Interviewer: The target is uncharacterized protein ORF117 from Acidianus two-tailed virus: MGVWSVVLYLLNTLIVPFRDERAKFEIERVSAEEAKKIIQMHNSQFVSAIGHSASANALSLLLGVAVPVNRTEVFFNVGDEAIAMALKKRLAEGQVLRTVQELEAVGFDLYYIKRVQ

The starting antibody Fv is: VH: QVQLVQSGAEVKKPGASVKVSCKGSGYTSEDYLIHWVRQAPGQRLEWIGEILVTIELPKYNQKFKGRVTLTVDISASTAYMELSSLRSEDTAVYYCARSDQDSLIRIFDIWGQGTLVTVSS VL: DVVMTQSPLSLPVTPGEPASISCRSSQSLPPYNGKNPLNWYLQKPGQSPQLLIYGASKRASGVPDRFSGSGSGTDFTLKISRVEAEDVGVYYCMQTVQGPYTFGQGTKVEIK

The two are predicted to dock like this:
């Protein structure tokens, strides 16, 4: 096993901070099923960087795993990966999405992000 | 004062099903998970599964997948565990326990009083 | 599954004396955001388990400071600096790094 580890992040934004002066990322739009496969390839091990329960619940609905709320800064190292959900409408404070149908009414896109350099 | 109150003891025959309830009170939000844990006589605690209450999303110990169903009635603040195809080795005290959704580690900070399920021929 | 192994399984103690319980995991338990995914529970006779220590080292609300937890990786320890009569019961460690979450065998602490 190498001495480094690749992290799979769960995000609710396409903002991908990094500490180096330059970085290259590959970003592709993915389906919920593709995102689930990525989670499975990581043995369902991931780091949430989602600071609000509504966003965490929405991603939990899509991925079929309980996504914790975790207010943390994320800085991508080379090889790090992420699944990011972007909602098409802003959720009201205290709004709860309980079903996939409710989430589809809001609208969303999912992205797979990998830092390649 | 947050508490979990479980339904009463059950006696069942092999092949039957049992449904145990876990009613919560004193909560200020729905952002938590309910876990189910059992303890057979003289044995260690064994995690059965969890359910994210807000969206009714269950996750099961593979050992019980296919025989256990976890559900929630949010309006009644009650979680349920149904275990089917009972065997004598399912005789145990069944506990529910709570953890916060935003916990990065599962901390079971509130436990129900336990429900004895006896499976005998 | 991650196997949790406690030692000793039976621990008779004299009141006022220290006690130490070891918990070892079959694989490393890496921390999540600085928190070790290892918790300790006490099950007093006839009662439900109760949270004692979380994150390997943090005392739950209401837990006396004679209880302390330490460790990381695969090796964790619960210590009682001076055992009191109300400390009798079975102590369990539990890992939460991955499902299924698993408990140790338990350590029965009793007054001799």
């Amino acid at each position: 096993m190498g001495v480094w580890s690749v992290v799979l992040y769960l995000l609710n934004t396409l903002i991908v901070p990094f500490r180096d002066e330059r970085a290259k990322f590959e970003i592709e739009r993915v389906s919920a099923e593709e995102a689930k496969k990525i989670i499975q390839m990581h043995n369902s091990q991931f780091v949430s960087a989602i600071g609000h329960s509504a966003s965490a619940n929405a991603l939990s609905l899509l991925l079929g795993v309980a996504v914790p709320v975790n207010r943390t800064e994320v800085f991508f190292n080379v090889g790090d990966e992420a699944i990011a959900m972007a909602l098409k409408k802003r959720l009201a404070e205290g709004q709860v999405l309980r079903t996939v149908q409710e989430l589809e009414a809001v609208g969303f896109d999912l992205y797979y992000i990998k830092r390649v350099q | 004062q947050v508490q979990l109150v479980q339904s009463g003891a059950e006696v069942k025959k092999p092949g039957a099903s049992v449904k145990v309830s876990c009613k919560g009170s004193g909560y200020t939000s729905e952002d938590y998970l309910i876990h189910w844990v059992r303890q057979a006589p003289g044995q260690r605690l064994e995690w059965i599964g969890e359910i994210l209450v807000t969206i009714e999303l269950p996750k099961y110990n593979q050992k019980f997948k296919g025989r256990v169903t976890l559900t929630v009635d949010i309006s009644a603040s009650t979680a349920y565990m149904e275990l089917s195809s009972l065997r004598s080795e399912d005789t145990a005290v069944y506990y529910c326990a709570r953890s916060d959704q935003d916990s990065l580690i599962r901390i079971f900070d509130i436990w129900g009083q336990g429900t004895l399920v006896t499976v005998s021929s | 599954d991650v196997v949790m192994t406690q030692s000793p399984l039976s621990l008779p103690v004299t009141p006022g004396e220290p006690a130490s319980i070891s918990c070892r995991s079959s694989q490393s338990l890496p921390p999540y955001n600085g928190k070790n995914p290892l918790n300790w529970y006490l099950q007093k006779p006839g009662q439900s388990p109760q949270l004692l220590i979380y994150g390997a080292s943090k005392r739950a609300s209401g837990v006396p400071d004679r209880f302390s937890g330490s460790g990381s990786g695969t090796d964790f320890t619960l210590k009682i600096s001076r055992v009191e009569a109300e400390d009798v019961g079975v102590y369990y460690c539990m890992q939460t790094v991955q499902g299924p979450y698993t408990f140790g065998q338990g350590t029965k602490v009793e007054i001799k």

Designer: Every structure and outcome here reflects a computed picture of the interface rather than a laboratory measurement.

Interviewer: Numbering each chain sequentially, with H: for heavy, L: for light and no prefix for the target, what does H:S103→G/L:V97→F do?

Designer: It is predicted to be severely damaging, so the starting design remains the incumbent. H:S103 in CDR-H3 only grazes P68, and L:V97 in CDR-L3 has no stable contact. The variant cannot be placed reliably, and those sparse contacts don't explain why.

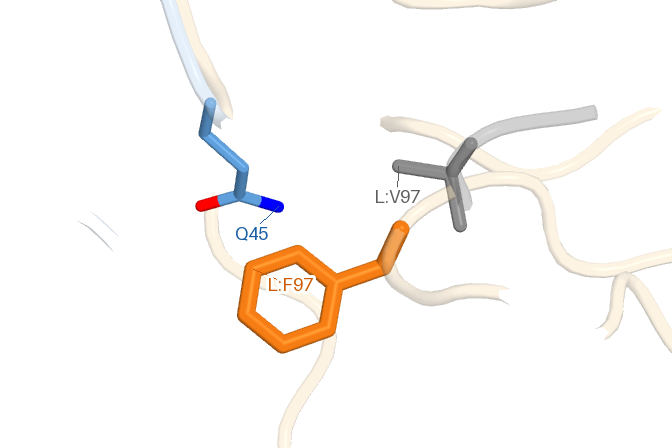
L:V97→F near Q45, with the old side chain gray, the new one orange and target residues blue. Each close-up shows one of several predicted models, with close polar atoms joined by dashes; only those that persist from model to model count as bonds in the text.

Interviewer: What about H:Q101→N/H:D102→Q, in CDR-H3?

Designer: The calculation favors it, and it becomes the incumbent. The shorter H:N101 gives up a hydrogen bond to N57, keeps one to the V67 backbone and rests against P68, while H:T54 now bonds to N57. Position 102 loses its charge and loosens against V69, and the H:D31 bond to S53 disappears. Neither substitution can be credited alone.

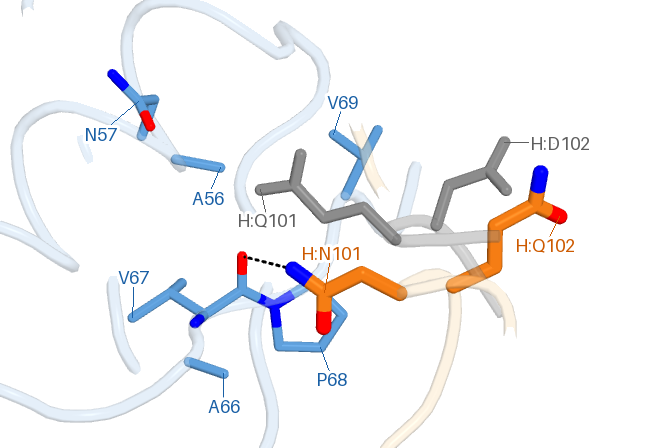
H:Q101→N/H:D102→Q beside N57, V67, P68 and V69.

Interviewer: And H:S103→G/L:V97→F on this background?

Designer: Now it is far superior by the score, and both are kept. H:G103 forms a main-chain hydrogen bond with the V69 backbone. L:F97 retains the backbone bond to Q45 that valine makes in this background, and lays its ring against W4 and Q45. Glycine's flexibility may help only when its neighbors position the loop suitably.

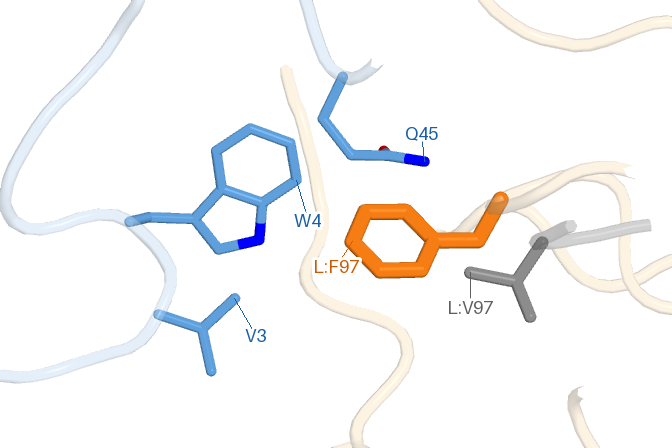
L:V97→F with V3, W4 and Q45.

Interviewer: How does H:G103→E/H:R106→F fare?

Designer: It is strongly disfavored and is dropped. The incumbent has the glycine's bond to V69, with H:R106 brushing A66 and P68; the variant has no dependable placement. Lost flexibility or the loop's more negative charge could be responsible.

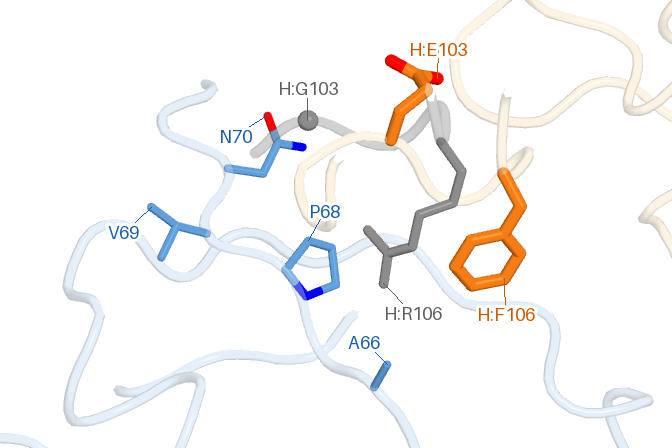
H:G103→E/H:R106→F near A66, P68, V69 and N70.

Interviewer: In CDR-H2, what comes of H:L52→Q/H:L57→W?

Designer: The pair is far inferior by the score. The incumbent's H:L52 covers A66, and H:L57 lies on G64 and V65. With a polar amide and a bulky indole there, no clear arrangement emerges, suggesting that this patch prefers moderately sized nonpolar side chains.

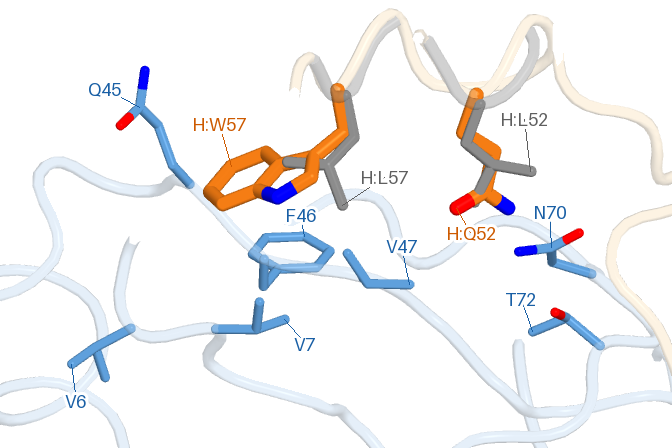
H:L52→Q/H:L57→W with Q45, F46 and V47, the old binder overlaid on the new pose.

Interviewer: What happens with H:G103→H/L:F97→Q?

Designer: That is predicted to be very damaging. Histidine loses the V69 bond and finds no lasting partner. L:Q97 keeps the backbone bond to Q45 but trades the ring's packing for contact with M1. The binder shifts, breaking the H:E30 salt bridge to R98 and the H:T54 bond to N57.

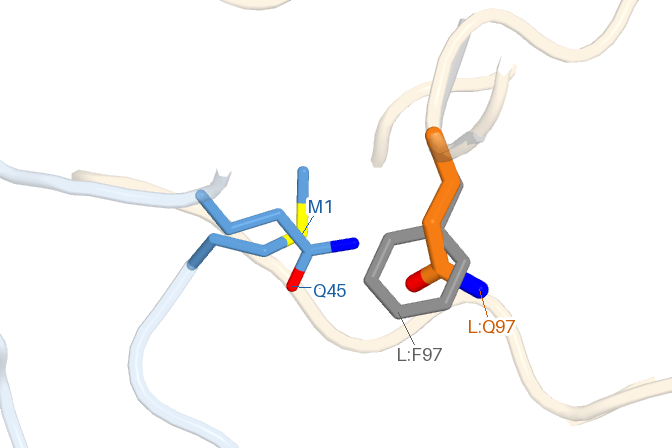
L:F97→Q with M1 and Q45, the old binder overlaid on the new pose.

Interviewer: And H:T54→V/H:L104→N?

Designer: The calculation disfavors it, so the incumbent stays. Valine matches threonine's shape but lacks its hydroxyl, so it touches N57 without a hydrogen bond. H:L104 sits against V47 and N70, whereas asparagine only skims that region. L:Y32 gains a bond to N70, but L:F97 lets go of Q45.

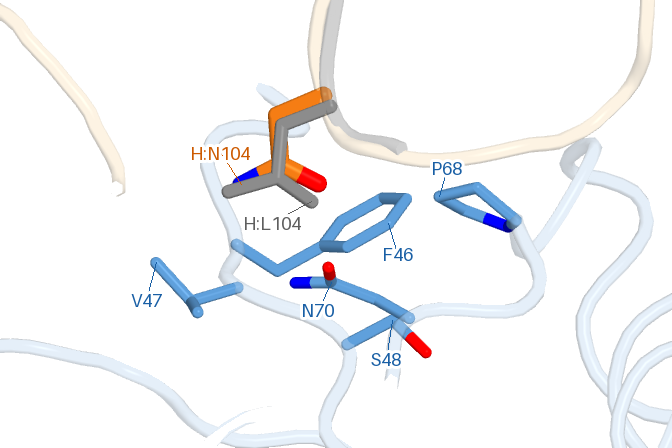
H:L104→N among F46, V47, S48, P68 and N70.

Interviewer: Where does H:G103→F/L:F97→S land?

Designer: It is much inferior by the score. Phenylalanine at 103 loses the V69 bond, serine at 97 hardly reaches Q45, and the binder moves. Glutamate, histidine and phenylalanine at 103 all accompany large losses, which suggests little room there, though each comes with a second substitution.

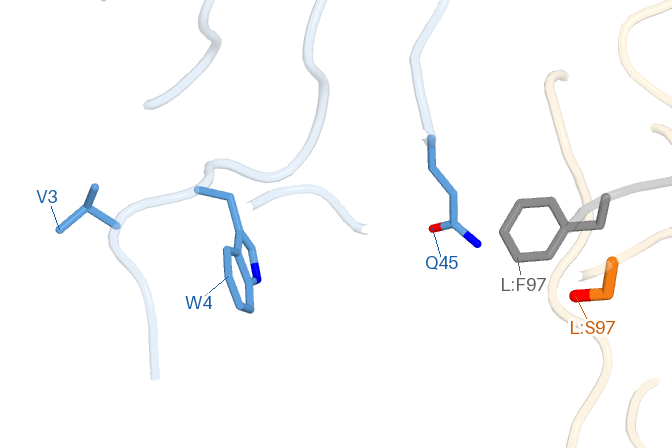
L:F97→S beside V3, W4 and Q45.

Interviewer: What of L:P30→Y/L:F97→T?

Designer: This variant is predicted to be damaging. Tyrosine in CDR-L1 contacts W4, as proline already does, while threonine loses the hold on W4 and Q45. H:L104 also leaves V47. A new bond from L:Q98 to Q45 apparently doesn't compensate.

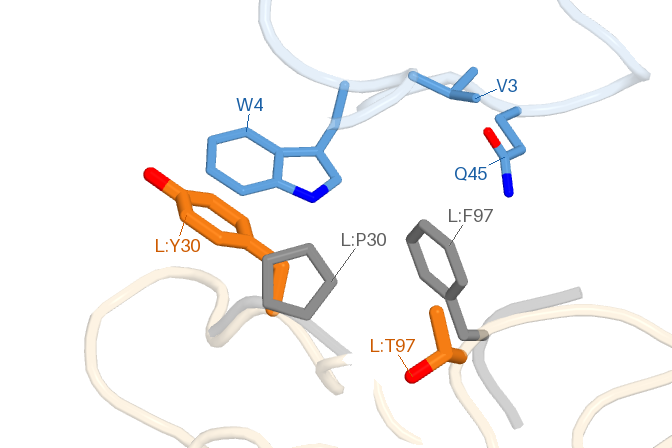
L:P30→Y/L:F97→T near V3, W4 and Q45.

Interviewer: How about H:Q102→S/H:L104→N?

Designer: It is disfavored by the calculation. The small serine gives up packing against V69, and asparagine leaves V47 and N70 for Q45 and the F46 backbone. The binder shifts, gaining light-chain contacts near the target's N-terminus while losing the R98 salt bridge and the N57 hydrogen bond.

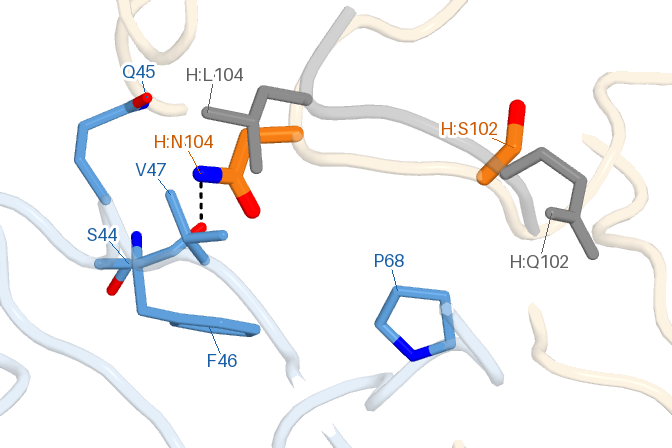
H:Q102→S/H:L104→N with Q45, F46, V47 and P68, the old binder overlaid on the new pose.

Interviewer: What does H:L104→Q/L:N36→S do?

Designer: It is slightly superior by the score and becomes the incumbent. Glutamine preserves leucine's contact with V47 and adds hydrogen bonds to N70 and the backbones of F46 and S48. One methylene longer than asparagine, it plausibly has the reach to do both jobs. Light-chain position 36 makes no stable contact before or after, but its contribution can't be separated.

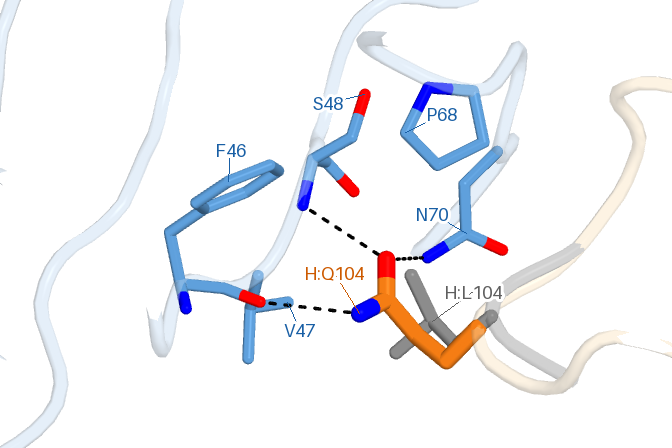
H:L104→Q among F46, V47, S48, P68 and N70.

Interviewer: And L:F97→G alone?

Designer: It is predicted to be tolerated, about level with the incumbent, which stays. Glycine loses the packing and backbone bond at Q45, while contacts appear elsewhere, including H:D31 with S53. The ring therefore seems dispensable here, a caution against blaming the earlier paired losses on its removal.

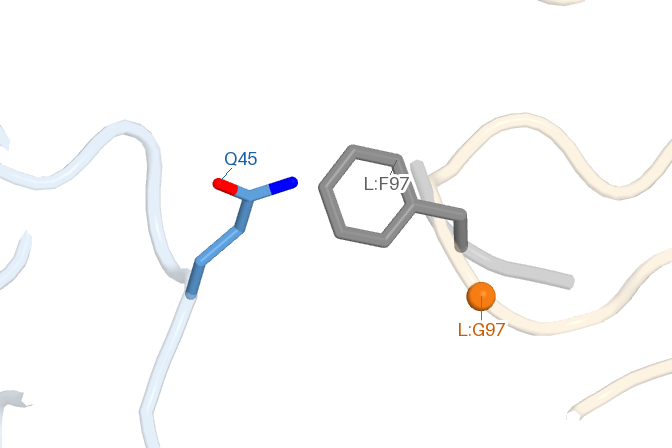
L:F97→G beside Q45.

Interviewer: What about L:F97→G/L:G99→N?

Designer: The calculation is essentially indifferent, and neither is kept. Contact with Q45 fades again, and position 99 engages the target with neither residue. L:S28 and L:P30 settle against W4, perhaps offsetting the loss.

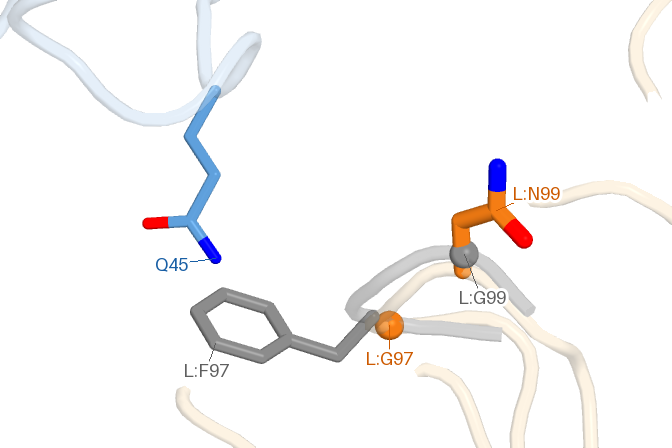
L:F97→G/L:G99→N near Q45.

Interviewer: How does H:L57→H/L:Q98→L come out?

Designer: Heavily disfavored, leaving the incumbent in place. H:L57 lies on G64 and V65, whereas L:Q98 merely brushes Q45; the variant has no trustworthy placement. A polar ring may suit that patch poorly, in line with the tryptophan variant, but neither isolates position 57.

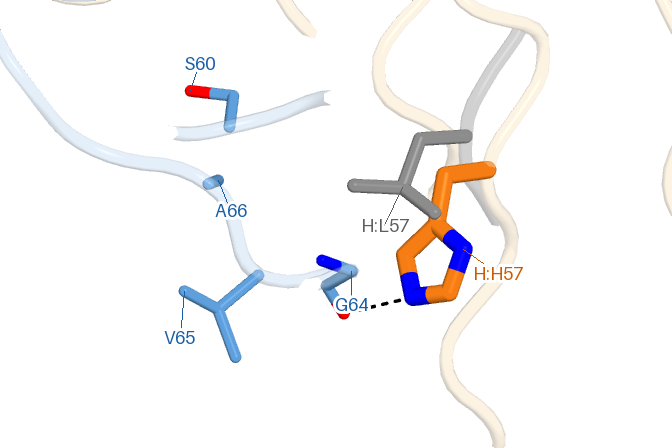
H:L57→H with S60, G64, V65 and A66.

Interviewer: And L:P31→L, in CDR-L1?

Designer: It is predicted to be advantageous and is kept. Neither proline nor leucine touches the target consistently, so contacts don't explain the gain. Releasing proline's backbone constraint might let the loop settle differently.

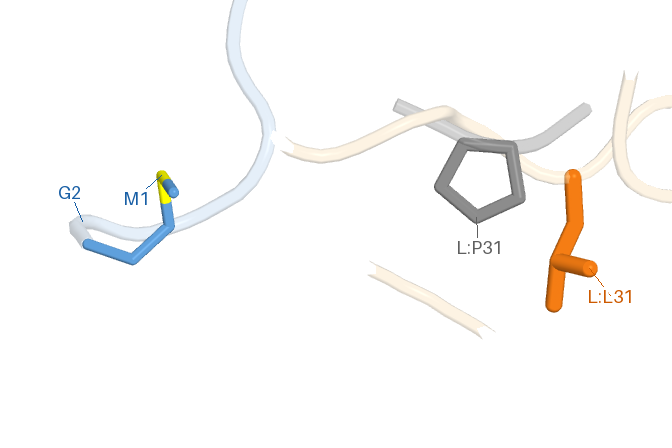
L:P31→L near M1 and G2.

Interviewer: Which design is best overall?

Designer: This incumbent, far superior to the start by the score and with a confidently predicted interface. It carries H:Q101→N/H:D102→Q/H:S103→G/H:L104→Q and L:P31→L/L:N36→S/L:V97→F: VH: QVQLVQSGAEVKKPGASVKVSCKGSGYTSEDYLIHWVRQAPGQRLEWIGEILVTIELPKYNQKFKGRVTLTVDISASTAYMELSSLRSEDTAVYYCARSDNQGQIRIFDIWGQGTLVTVSS VL: DVVMTQSPLSLPVTPGEPASISCRSSQSLPLYNGKSPLNWYLQKPGQSPQLLIYGASKRASGVPDRFSGSGSGTDFTLKISRVEAEDVGVYYCMQTFQGPYTFGQGTKVEIK

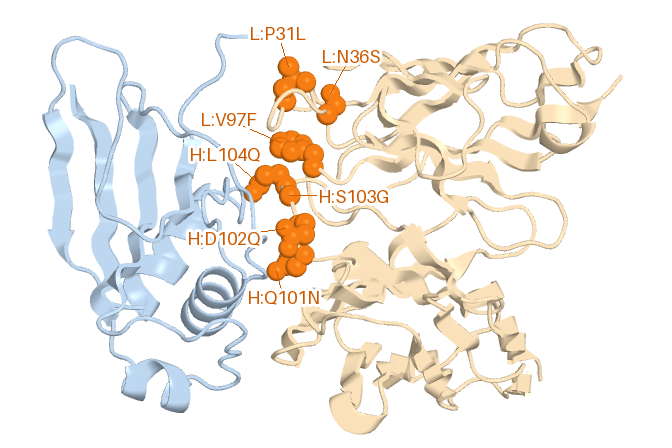
The final complex, with the target pale blue, the binder pale orange and side chains that differ from the start as orange spheres.

Interviewer: What does this target want from a binder?

Designer: The predictions favor a CDR-H3 that hydrogen-bonds to the backbone of the target's loops: a short amide at H:101 for V67, glycine at H:103 for V69, and a longer amide at H:104 for F46 and S48. H:Q102 adds packing against V69.

They also favor retaining an acid at H:30 for R98, a hydroxyl at H:54 for N57, and aliphatic side chains at H:52, H:55 and H:57, which cover S60, L61 and G64 through A66. In the light chain, L:P30 meets W4, L:Y32 meets V47 and L:N33 bonds to T72; leucine is preferred to proline at L:31, while L:97 accepts phenylalanine or glycine.

Judging from paired substitutions, the predictions argue against large residues at H:103, asparagine at H:104, losing the H:54 hydroxyl, and polar or bulky replacements for the CDR-H2 leucines. Background matters too: glycine at H:103 with phenylalanine at L:97 is favored only once H:N101 and H:Q102 are in place.